# Editing an antibody against a DUF2288 protein

The target was a DUF2288 domain-containing protein from Desulfuromonadia, and the sequence used may be a single domain of it. Its binding site combined hydrophobic side chains from helices and strands with loops bearing glycines and charged residues.

Target sequence: MALREELAASVDEARWEWMRAHLERGGLIVVAADLDLAWAGERVAADDAATVGGWIESGKLAKPSTEQIAAWDAASDKRFRMLIVSPYILVQEME

Starting antibody Fv: VH: QVQLVQSGAEVKKPGASVKVSCKAFGYTFTDYDMHWVRQAPGQGLEWVGWIDRHFNEPNYAQKFQGRVTMTRDTSISTAYMELSRLRSDDTAVYYCARFIFQTKTLDIWGQGTMVTVSS VL: DIQMTQSPSSVSASVGDRVTIACRASESIRNVLNWYQQRPGKAPQLLIYAASSLQSGVPSRFSGSGSGTDFTLTINSLQPEDFATYYCQQSFQPPFTFGGGTKLEIK

The predicted pose of the binder on its target:
């Protein structure tokens, strides 16, 4: 089974409350809505520096900003898709 | 030859700061994360923090939050750890270590830097 | 934070003995468990990663096992150079905590 397919099956849903508890531990990475979470997970797991670096430069991968955290704190029912790619947790806002 | 070479021993008074350097040789510095681990005399290993290669942003163990700063100067392949408001229980050997993402291991360690905090 | 508990804290053994060291995680770390050896006055050296994989250059008398929360390091037929302190470490999620160490002393 291809790694991307395994990761896609591992995508789960999480509430901001759960994500916030992990924020302080580090490793929480926000994935842009237009980037497939399993694909992002595969490239991170493969340690593809060129692809991951390009996403960071374009803002498709980022650590949560102060503004994002404040917005999510104010919207307590916010939900996320999440995928653990140790040592990172990749998260993507649900619409 | 892959190695990490750290700055020399430091003796500090309580309340001072110390900045330890760690220079990388024999590998592409920006391809790997850097971790810092300390060991008080006669004690075990204690993870201090890391700076990952992707975001170049550090993350620290909770007990060091607000007192430690980890940075990198990629132009000279050097990582730094600065610890402020030193107290006697910060006396330890401080190690830098390279992290290998695929194995999730600290495979190459610096020789260690002894930091002694005494009045 | 994930707590790593190592036992025993020390053990006395003779050359040729078999020694087993235990490491327990406070929550599942899957198989993301490393073992390090530290000789007096030296930096730690990686022995085992992913619970059971030997690092290149490590003698086959070292072996690791376990998954989830319970892990062991076994040293078969101890050699004089094996008298050192051994640490487990989880690298599943930060902070990447170490066990308290096990000092292996010559009897």
């Amino acid at each position: 089974m291809a790694l991307r397919e395994e990761l896609a099956a591992s995508v789960d849903e999480a509430r901001w409350e759960w994500m916030r508890a992990h924020l302080e531990r580090g490793g929480l990475i926000v994935v842009a809505a237009d980037l497939d979470l399993a694909w992002a997970g595969e490239r991170v797991a493969a340690d593809d520096a060129a692809t991951v670096g390009g996403w960071i430069e374009s803002g498709k991968l980022a650590k949560p900003s102060t503004e994002q955290i404040a917005a999510w704190d104010a919207a307590s029912d916010k939900r996320f898709r999440m995928l653990i790619v140790s040592p990172y947790i990749l998260v993507q806002e649900m619409e | 030859q892959v190695q990490l070479v750290q700055s020399g021993a430091e003796v500090k008074k309580p309340g001072a700061s110390v900045k330890v350097s760690c220079k990388a040789f024999g590998y592409t510095f920006t391809d790997y994360d850097m971790h810092w681990v300390r060991q008080a005399p006669g004690q075990g290993l204690e993870w201090v923090g890391w700076i990952d290669r992707h975001f170049n942003e550090p993350n620290y163990a909770q007990k060091f939050q607000g007192r430690v700063t980890m940075t990198r100067d990629t132009s000279i392949s050097t990582a730094y750890m600065e610890l402020s408001r030193l107290r006697s229980d910060d006396t330890a050997v401080y190690y830098c270590a390279r992290f290998i993402f695929q194995t999730k291991t600290l495979d190459i360690w610096g020789q260690g830097t002894m930091v002694t905090v005494s009045s | 934070d994930i707590q790593m508990t190592q036992s025993p804290s020390s053990v006395s053994a003779s050359v040729g003995d078999r020694v087993t060291i235990a490491c327990r995680a406070s929550e599942s770390i899957r198989n993301v468990l490393n073992w390090y050896q530290q000789r007096p006055g030296k930096a730690p050296q990686l022995l085992i990663y992913a619970a059971s994989s030997l690092q290149s250059g490590v003698p086959s008398r070292f072996s690791g096992s376990g998954s989830g929360t319970d892990f062991t390091l076994t040293i078969n037929s101890l050699q004089p150079e094996d008298f050192a302190t051994y640490y487990c470490q989880q690298s599943f999620q930060p902070p990447f905590t170490f066990g308290g160490g096990t000092k292996l002393e010559i009897k």

All structures and outcomes here were computed, and none was measured. Numbering is sequential along each chain. Antibody residues are marked heavy or light, and unmarked residues belong to the target.

At the start, heavy H54 and heavy F55 lay around I56, while heavy R53 formed a salt bridge with D47. Heavy F101 reached from V44 and A45 to P87 and Y88, and the light chain's third binding loop met R25, S86 and P87.

## Heavy D33E + light F96L

Heavy D33 only grazed Y88, and light F96 rested on P87. With both edited, predicted binding was weaker than at the start.

Heavy E33 hydrogen-bonded to Y88, but light L96 left P87 and merely brushed S86. Aromatic rings stack well on proline, so that loss may have outweighed the new bond.

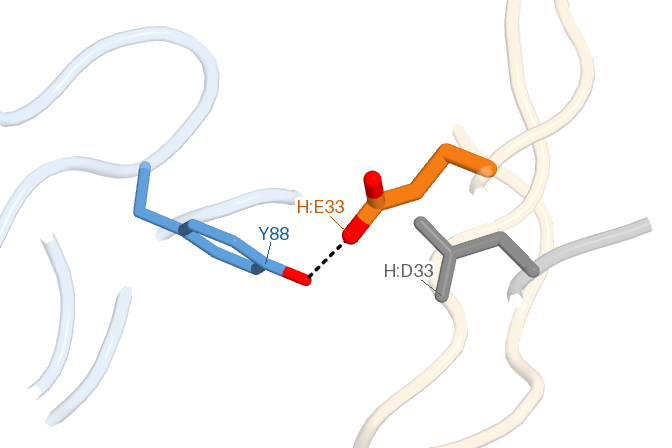
Heavy D33E beside Y88, with the old side chain gray, the new one orange and target residues blue. These views use one predicted model apiece and draw its polar contacts as dashes; the text goes by what most predictions agree on, which may be fewer bonds.

## Heavy D52N + light P94L

Heavy D52 hydrogen-bonded to Y88, and light P94 lay against R25. The pair of edits was predicted to boost binding, making this candidate the best design so far.

Both new residues preserved those contacts, while heavy F99 gained P87 and light F92 shifted its packing from S86 to I84. The benefit may have come from neighbors settling onto hydrophobic surface, though neither edit was tested alone.

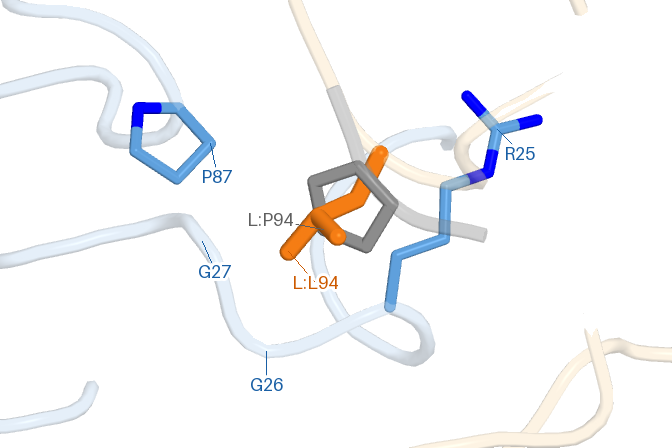
Light P94L with R25, G26, G27 and P87.

## Heavy D33I + heavy W50S + light L94P

Heavy D33 and heavy W50 both skimmed Y88, the latter also R25 and G26, and light L94 leaned on R25. Predicted affinity fell sharply.

No reliable binding arrangement emerged, so there were no new contacts to read. Shrinking the tryptophan may have removed support for nearby loops, and restoring the proline may have undone part of the earlier gain.

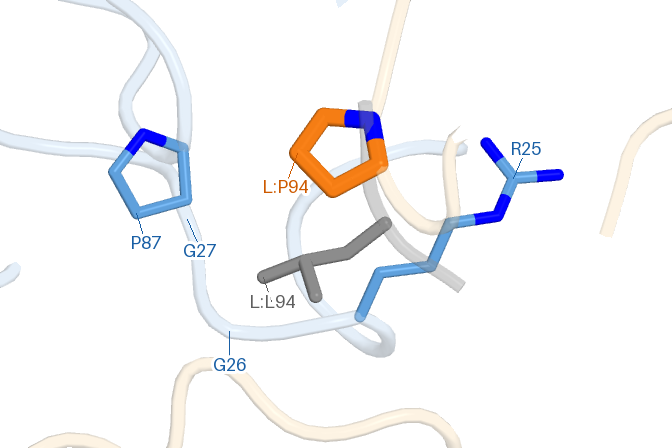
Light L94P near R25, G26, G27 and P87.

## Heavy R53Y + heavy H54I + heavy N59H

Heavy R53 paired with D47, and heavy H54 touched V52 and I56. Heavy N59 lay over R25 and G26, hydrogen-bonding to K63 and the E24 backbone. This candidate's predicted binding was much weaker.

Heavy Y53 met A49, heavy I54 added V44 and Y88, and heavy H59 bonded to the E24 and G26 backbones. However, the D47 salt bridge, the K63 bond and heavy N52's bond to Y88 disappeared. The added packing perhaps could not repay those combined polar losses.

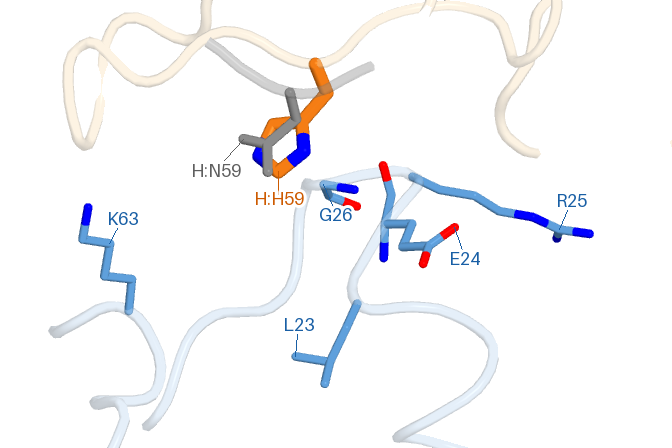
Heavy N59H with E24, R25, G26 and K63.

## Heavy F55L + light P95L

Heavy F55 nestled among I29, I56, A62 and K63, and light P95 touched R25. The edits were expected to reduce affinity.

Light L95 still reached R25, but heavy L55 retained only I56. Leucine is hydrophobic too, yet it probably lacked the breadth to cover this patch as the ring had.

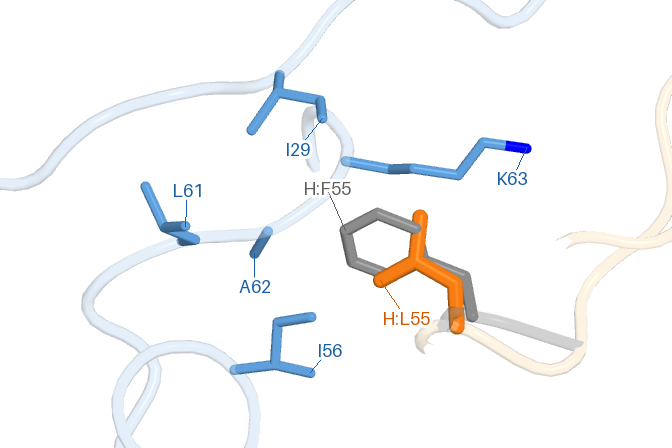
Heavy F55L among I29, I56, L61, A62 and K63.

## Heavy N59T + light L94M

Heavy N59 linked the E24 backbone and K63 while contacting R25 and G26, and light L94 also sat against R25. Predicted affinity fell.

Heavy T59 held G26 and K63 but lost E24 and R25, while light M94 moved to G26, G27 and Y88. Both positions had thus let go of R25, a plausible cost, since arginine's long stem offers useful packing surface.

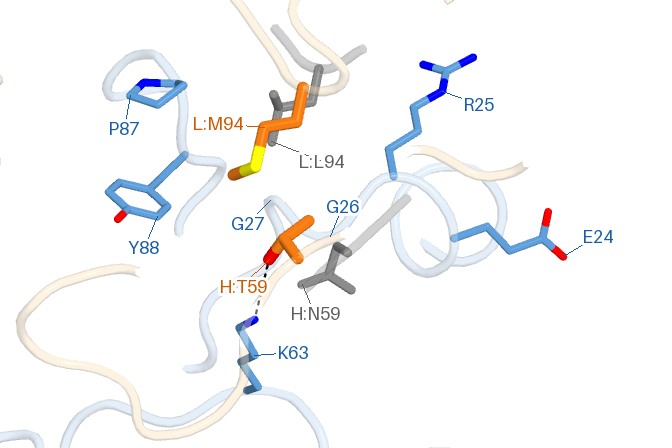
Light L94M and heavy N59T with E24, R25, G26, G27, K63 and Y88.

## Heavy R53N + heavy F55V + light S91T

Heavy R53 supplied the D47 salt bridge, heavy F55 covered the patch around I29 and I56, and light S91 glanced off S86 and P87. Together the edits were predicted to diminish binding greatly.

The antibody could not be placed on the target with confidence. Removing a charge and a large ring at once was a likely cause, but no contacts could confirm it.

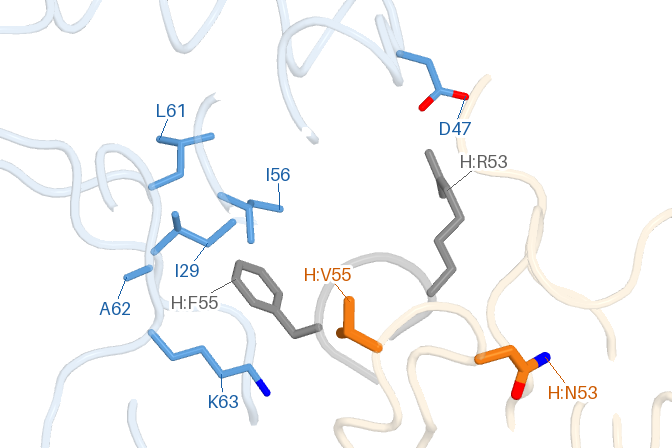
Heavy F55V and heavy R53N, laid onto the earlier design's pose, with I29, D47, I56, A62 and K63.

## Heavy Q102I + heavy K104N

Heavy Q102 hardly reached A46 and D47, while heavy K104 lay along S86. Predicted binding was weaker for this candidate.

Heavy I102 settled against A46, and heavy N104 hydrogen-bonded to the S86 backbone. These apparently reasonable contacts did not explain the decline.

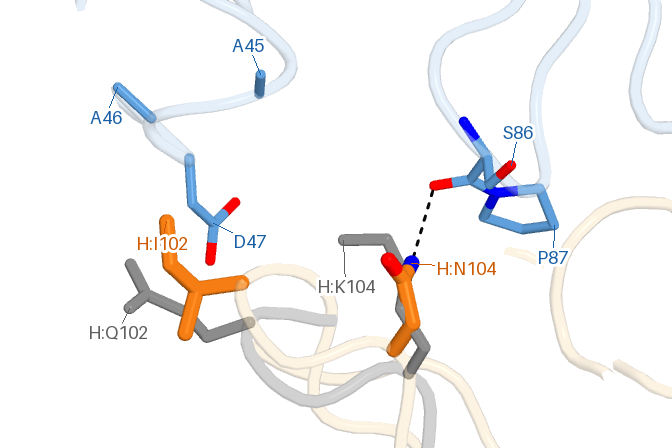
Heavy Q102I and heavy K104N near A46, D47 and S86.

## Heavy D33P + heavy I100V + light Q93L

Heavy D33 was at the edge of Y88, heavy I100 had no lasting target contact, and light Q93 brushed H22 and P87. Predicted affinity rose, and all three edits joined the best design so far.

Light L93 now packed against I84 and I89, while heavy P33 and heavy V100 made no consistent contact. Elsewhere, heavy R53 and heavy H54 gained hydrogen bonds to D47, and light L94 reached P87. Matching leucine to two strand isoleucines was the most visible explanation, although the heavy edits could have helped by shaping their loops.

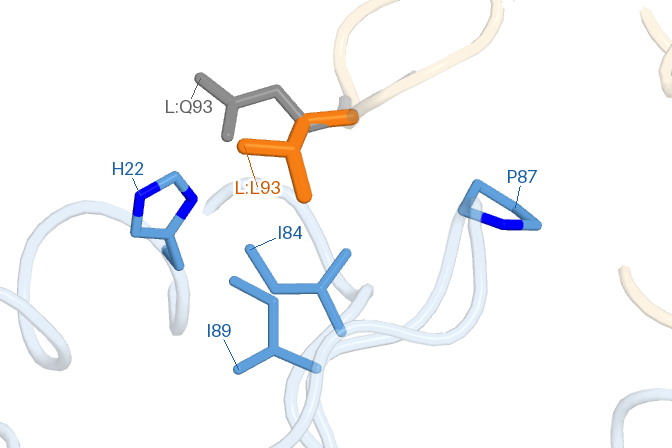
Light Q93L with H22, I84, P87 and I89.

## Heavy R53P + heavy H54L

Heavy R53 held D47 through a salt bridge and a backbone hydrogen bond. Heavy H54 also bonded to D47 and touched A49, V52 and I56. Replacing both was expected to enhance affinity, and this candidate became the best design so far.

Heavy P53 only grazed Y88, while heavy L54 bridged I56 and Y88. Heavy E57 gained packing with K63, and heavy K104 bonded to the S86 backbone. The D47 bonds were evidently dispensable in this setting, perhaps because proline stiffened the loop and leucine suited its hydrophobic neighbors.

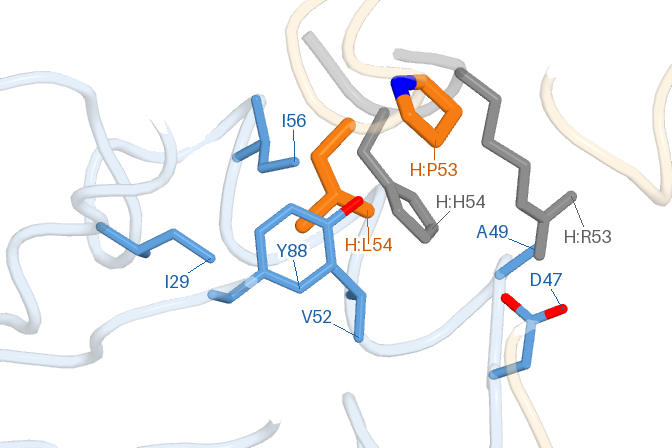
Heavy H54L and heavy R53P with D47, A49, V52, I56 and Y88.

## Heavy F55M + heavy F101I

Heavy F55 contacted I29, I56, A62 and K63, and heavy F101 spanned V44, A45, P87 and Y88. Without these rings, predicted binding was weaker.

Heavy M55 kept just I29 and A62, and heavy I101 only Y88. Heavy W50 gained contacts along R25 to G27, but heavy K104 and light F92 lost their bonds to S86. The smaller side chains probably left both patches underfilled.

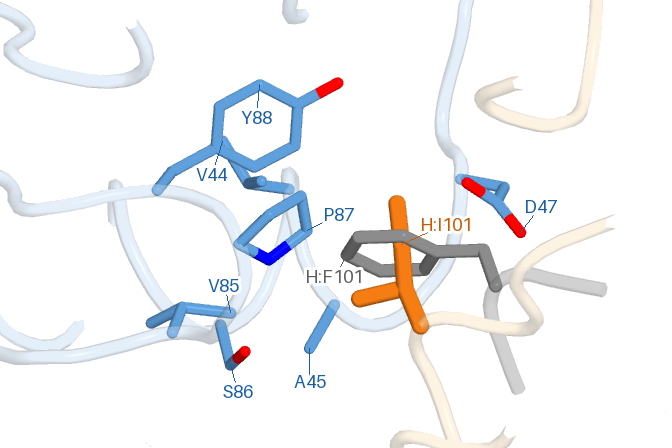
Heavy F101I beside V44, A45, P87 and Y88.

## Heavy P53L + heavy F55D + light P95W

Heavy P53 skimmed Y88, heavy F55 occupied its patch beside K63, and light P95 rested on R25. Predicted affinity fell steeply.

Heavy L53 found no stable partner, and light W95 touched E24 and R25. Heavy D55 formed a salt bridge with K63 but gave up the ring's packing. A charge pair competing with water was probably a poor substitute for covering hydrophobic surface.

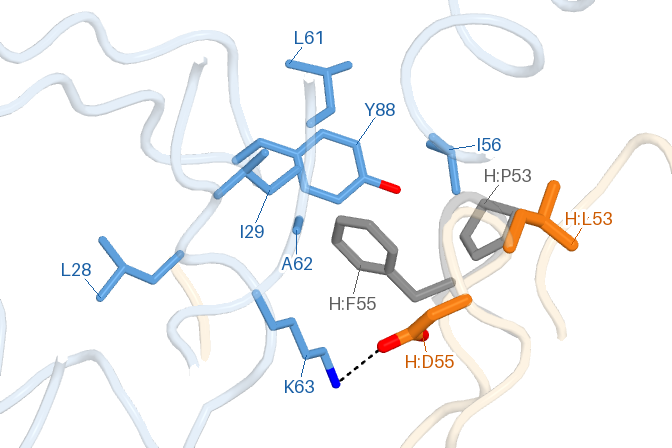
Heavy F55D and heavy P53L with I29, I56, A62, K63 and Y88.

## Heavy N56G + heavy F101V

Heavy N56 had no persistent target contact, whereas heavy F101 joined V44 and A45 to P87 and Y88. These edits were predicted to diminish binding.

Heavy G56 likewise had no steady partner, and heavy V101 only brushed the surface the ring had covered. Despite new contacts from heavy P33 and heavy W50, the S86 hydrogen bonds were lost again, and heavy F55 left I29. Valine was probably too short, though glycine may also have loosened its own loop.

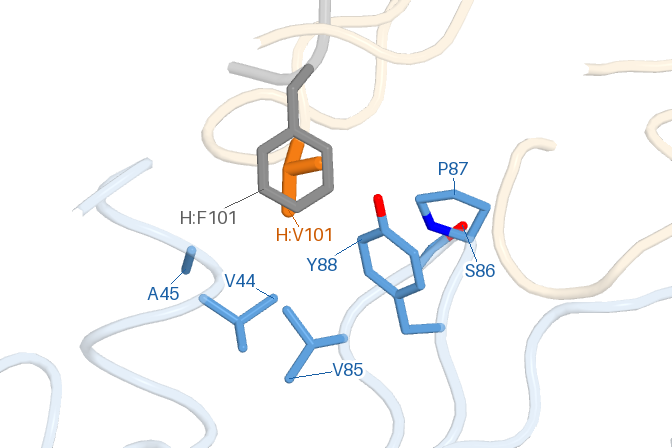
Heavy F101V with V44, A45, S86, P87 and Y88.

## Heavy F55S + heavy N59I

Heavy F55 lay across I29, I56, A62 and K63, while heavy N59 by now rested only on G26. Predicted binding was far weaker.

Heavy I59 kept G26, but heavy S55 scarcely reached even K63. Heavy L54 picked up I29, and light L93 lost I84. The vacated hydrophobic patch seemed the likeliest cause, consistent with the other replacements of heavy F55.

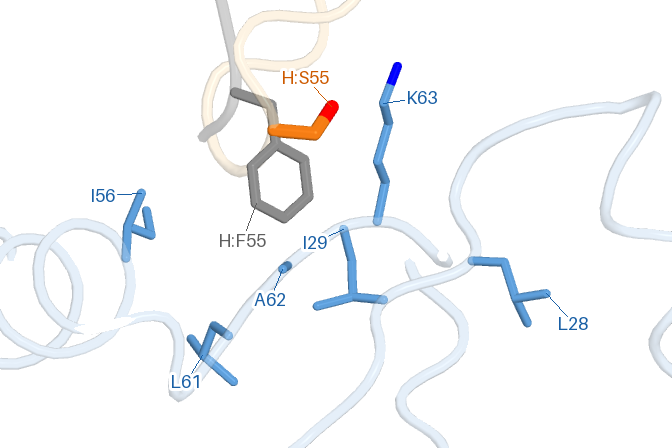
Heavy F55S among I29, I56, A62 and K63.

## Heavy L54F + light L93Y

Heavy L54 touched I56 and Y88, and light L93 touched I84 and I89. Enlarging both to aromatics was expected to reduce affinity substantially.

Heavy F54 kept Y88 but traded I56 for V44 and V52. Light Y93 kept I89 but traded I84 for W18 and H22. The rings apparently could not sit where the leucines had, suggesting that shape mattered more here than added bulk.

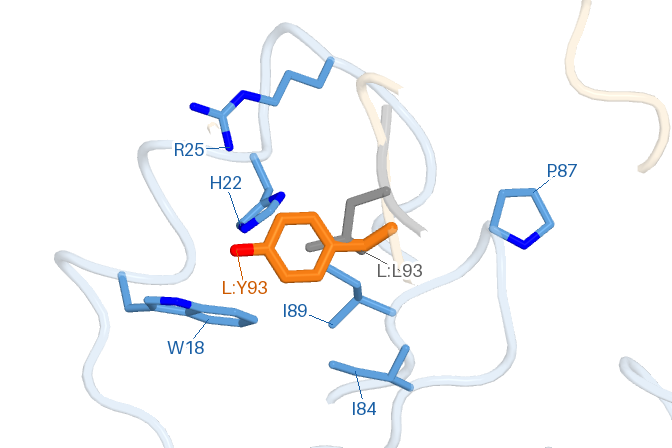
Light L93Y with W18, H22, I84 and I89.

## Heavy D33P + D52N + R53P + H54L + I100V with light Q93L + P94L

The best design overall carried these seven edits. Its predicted binding was far stronger than the starting antibody's, and its interface was modelled with confidence.

Final sequence: VH: QVQLVQSGAEVKKPGASVKVSCKAFGYTFTDYPMHWVRQAPGQGLEWVGWINPLFNEPNYAQKFQGRVTMTRDTSISTAYMELSRLRSDDTAVYYCARFVFQTKTLDIWGQGTMVTVSS VL: DIQMTQSPSSVSASVGDRVTIACRASESIRNVLNWYQQRPGKAPQLLIYAASSLQSGVPSRFSGSGSGTDFTLTINSLQPEDFATYYCQQSFLLPFTFGGGTKLEIK

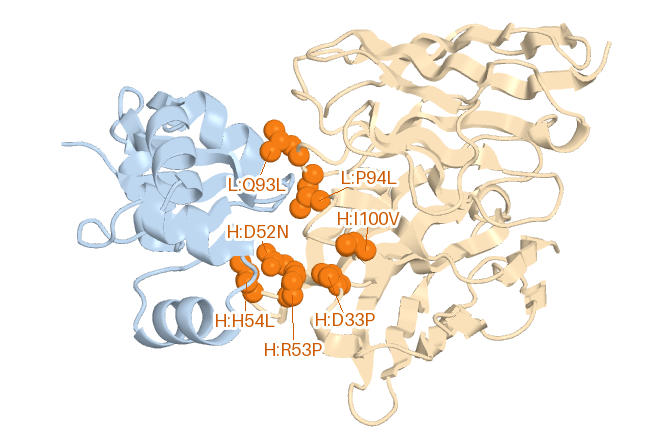
The final complex, with the target pale blue, the antibody pale orange and side chains that differ from the start as orange spheres.

## What this target wants from a binder

The predictions favored broad aromatic side chains at two places: heavy F55 against I29, I56, A62 and K63, and heavy F101 against V44, A45, P87 and Y88. Every candidate that replaced either had weaker predicted binding. Further rings, heavy W50, heavy F99 and light F96, gathered around P87.

Leucine was favored at heavy 54 between I56 and Y88, at light 93 on I84 and I89, and at light 94 against R25, G26 and P87. Polar contacts complemented this packing: heavy K104 and the light F92 backbone hydrogen-bonded to S86, while heavy E57 formed a salt bridge with K63 and light D1 another with R25. A salt bridge to D47 was not required.

Because edits always came in groups, these preferences remain inferences. The predictions argued against shrinking the two main phenylalanines, making heavy 55 polar, enlarging the leucines at heavy 54 and light 93 together, or replacing heavy N59 beside G26. They generally favored keeping well-fitted hydrophobic packing over trading it for a new hydrogen bond or charge pair.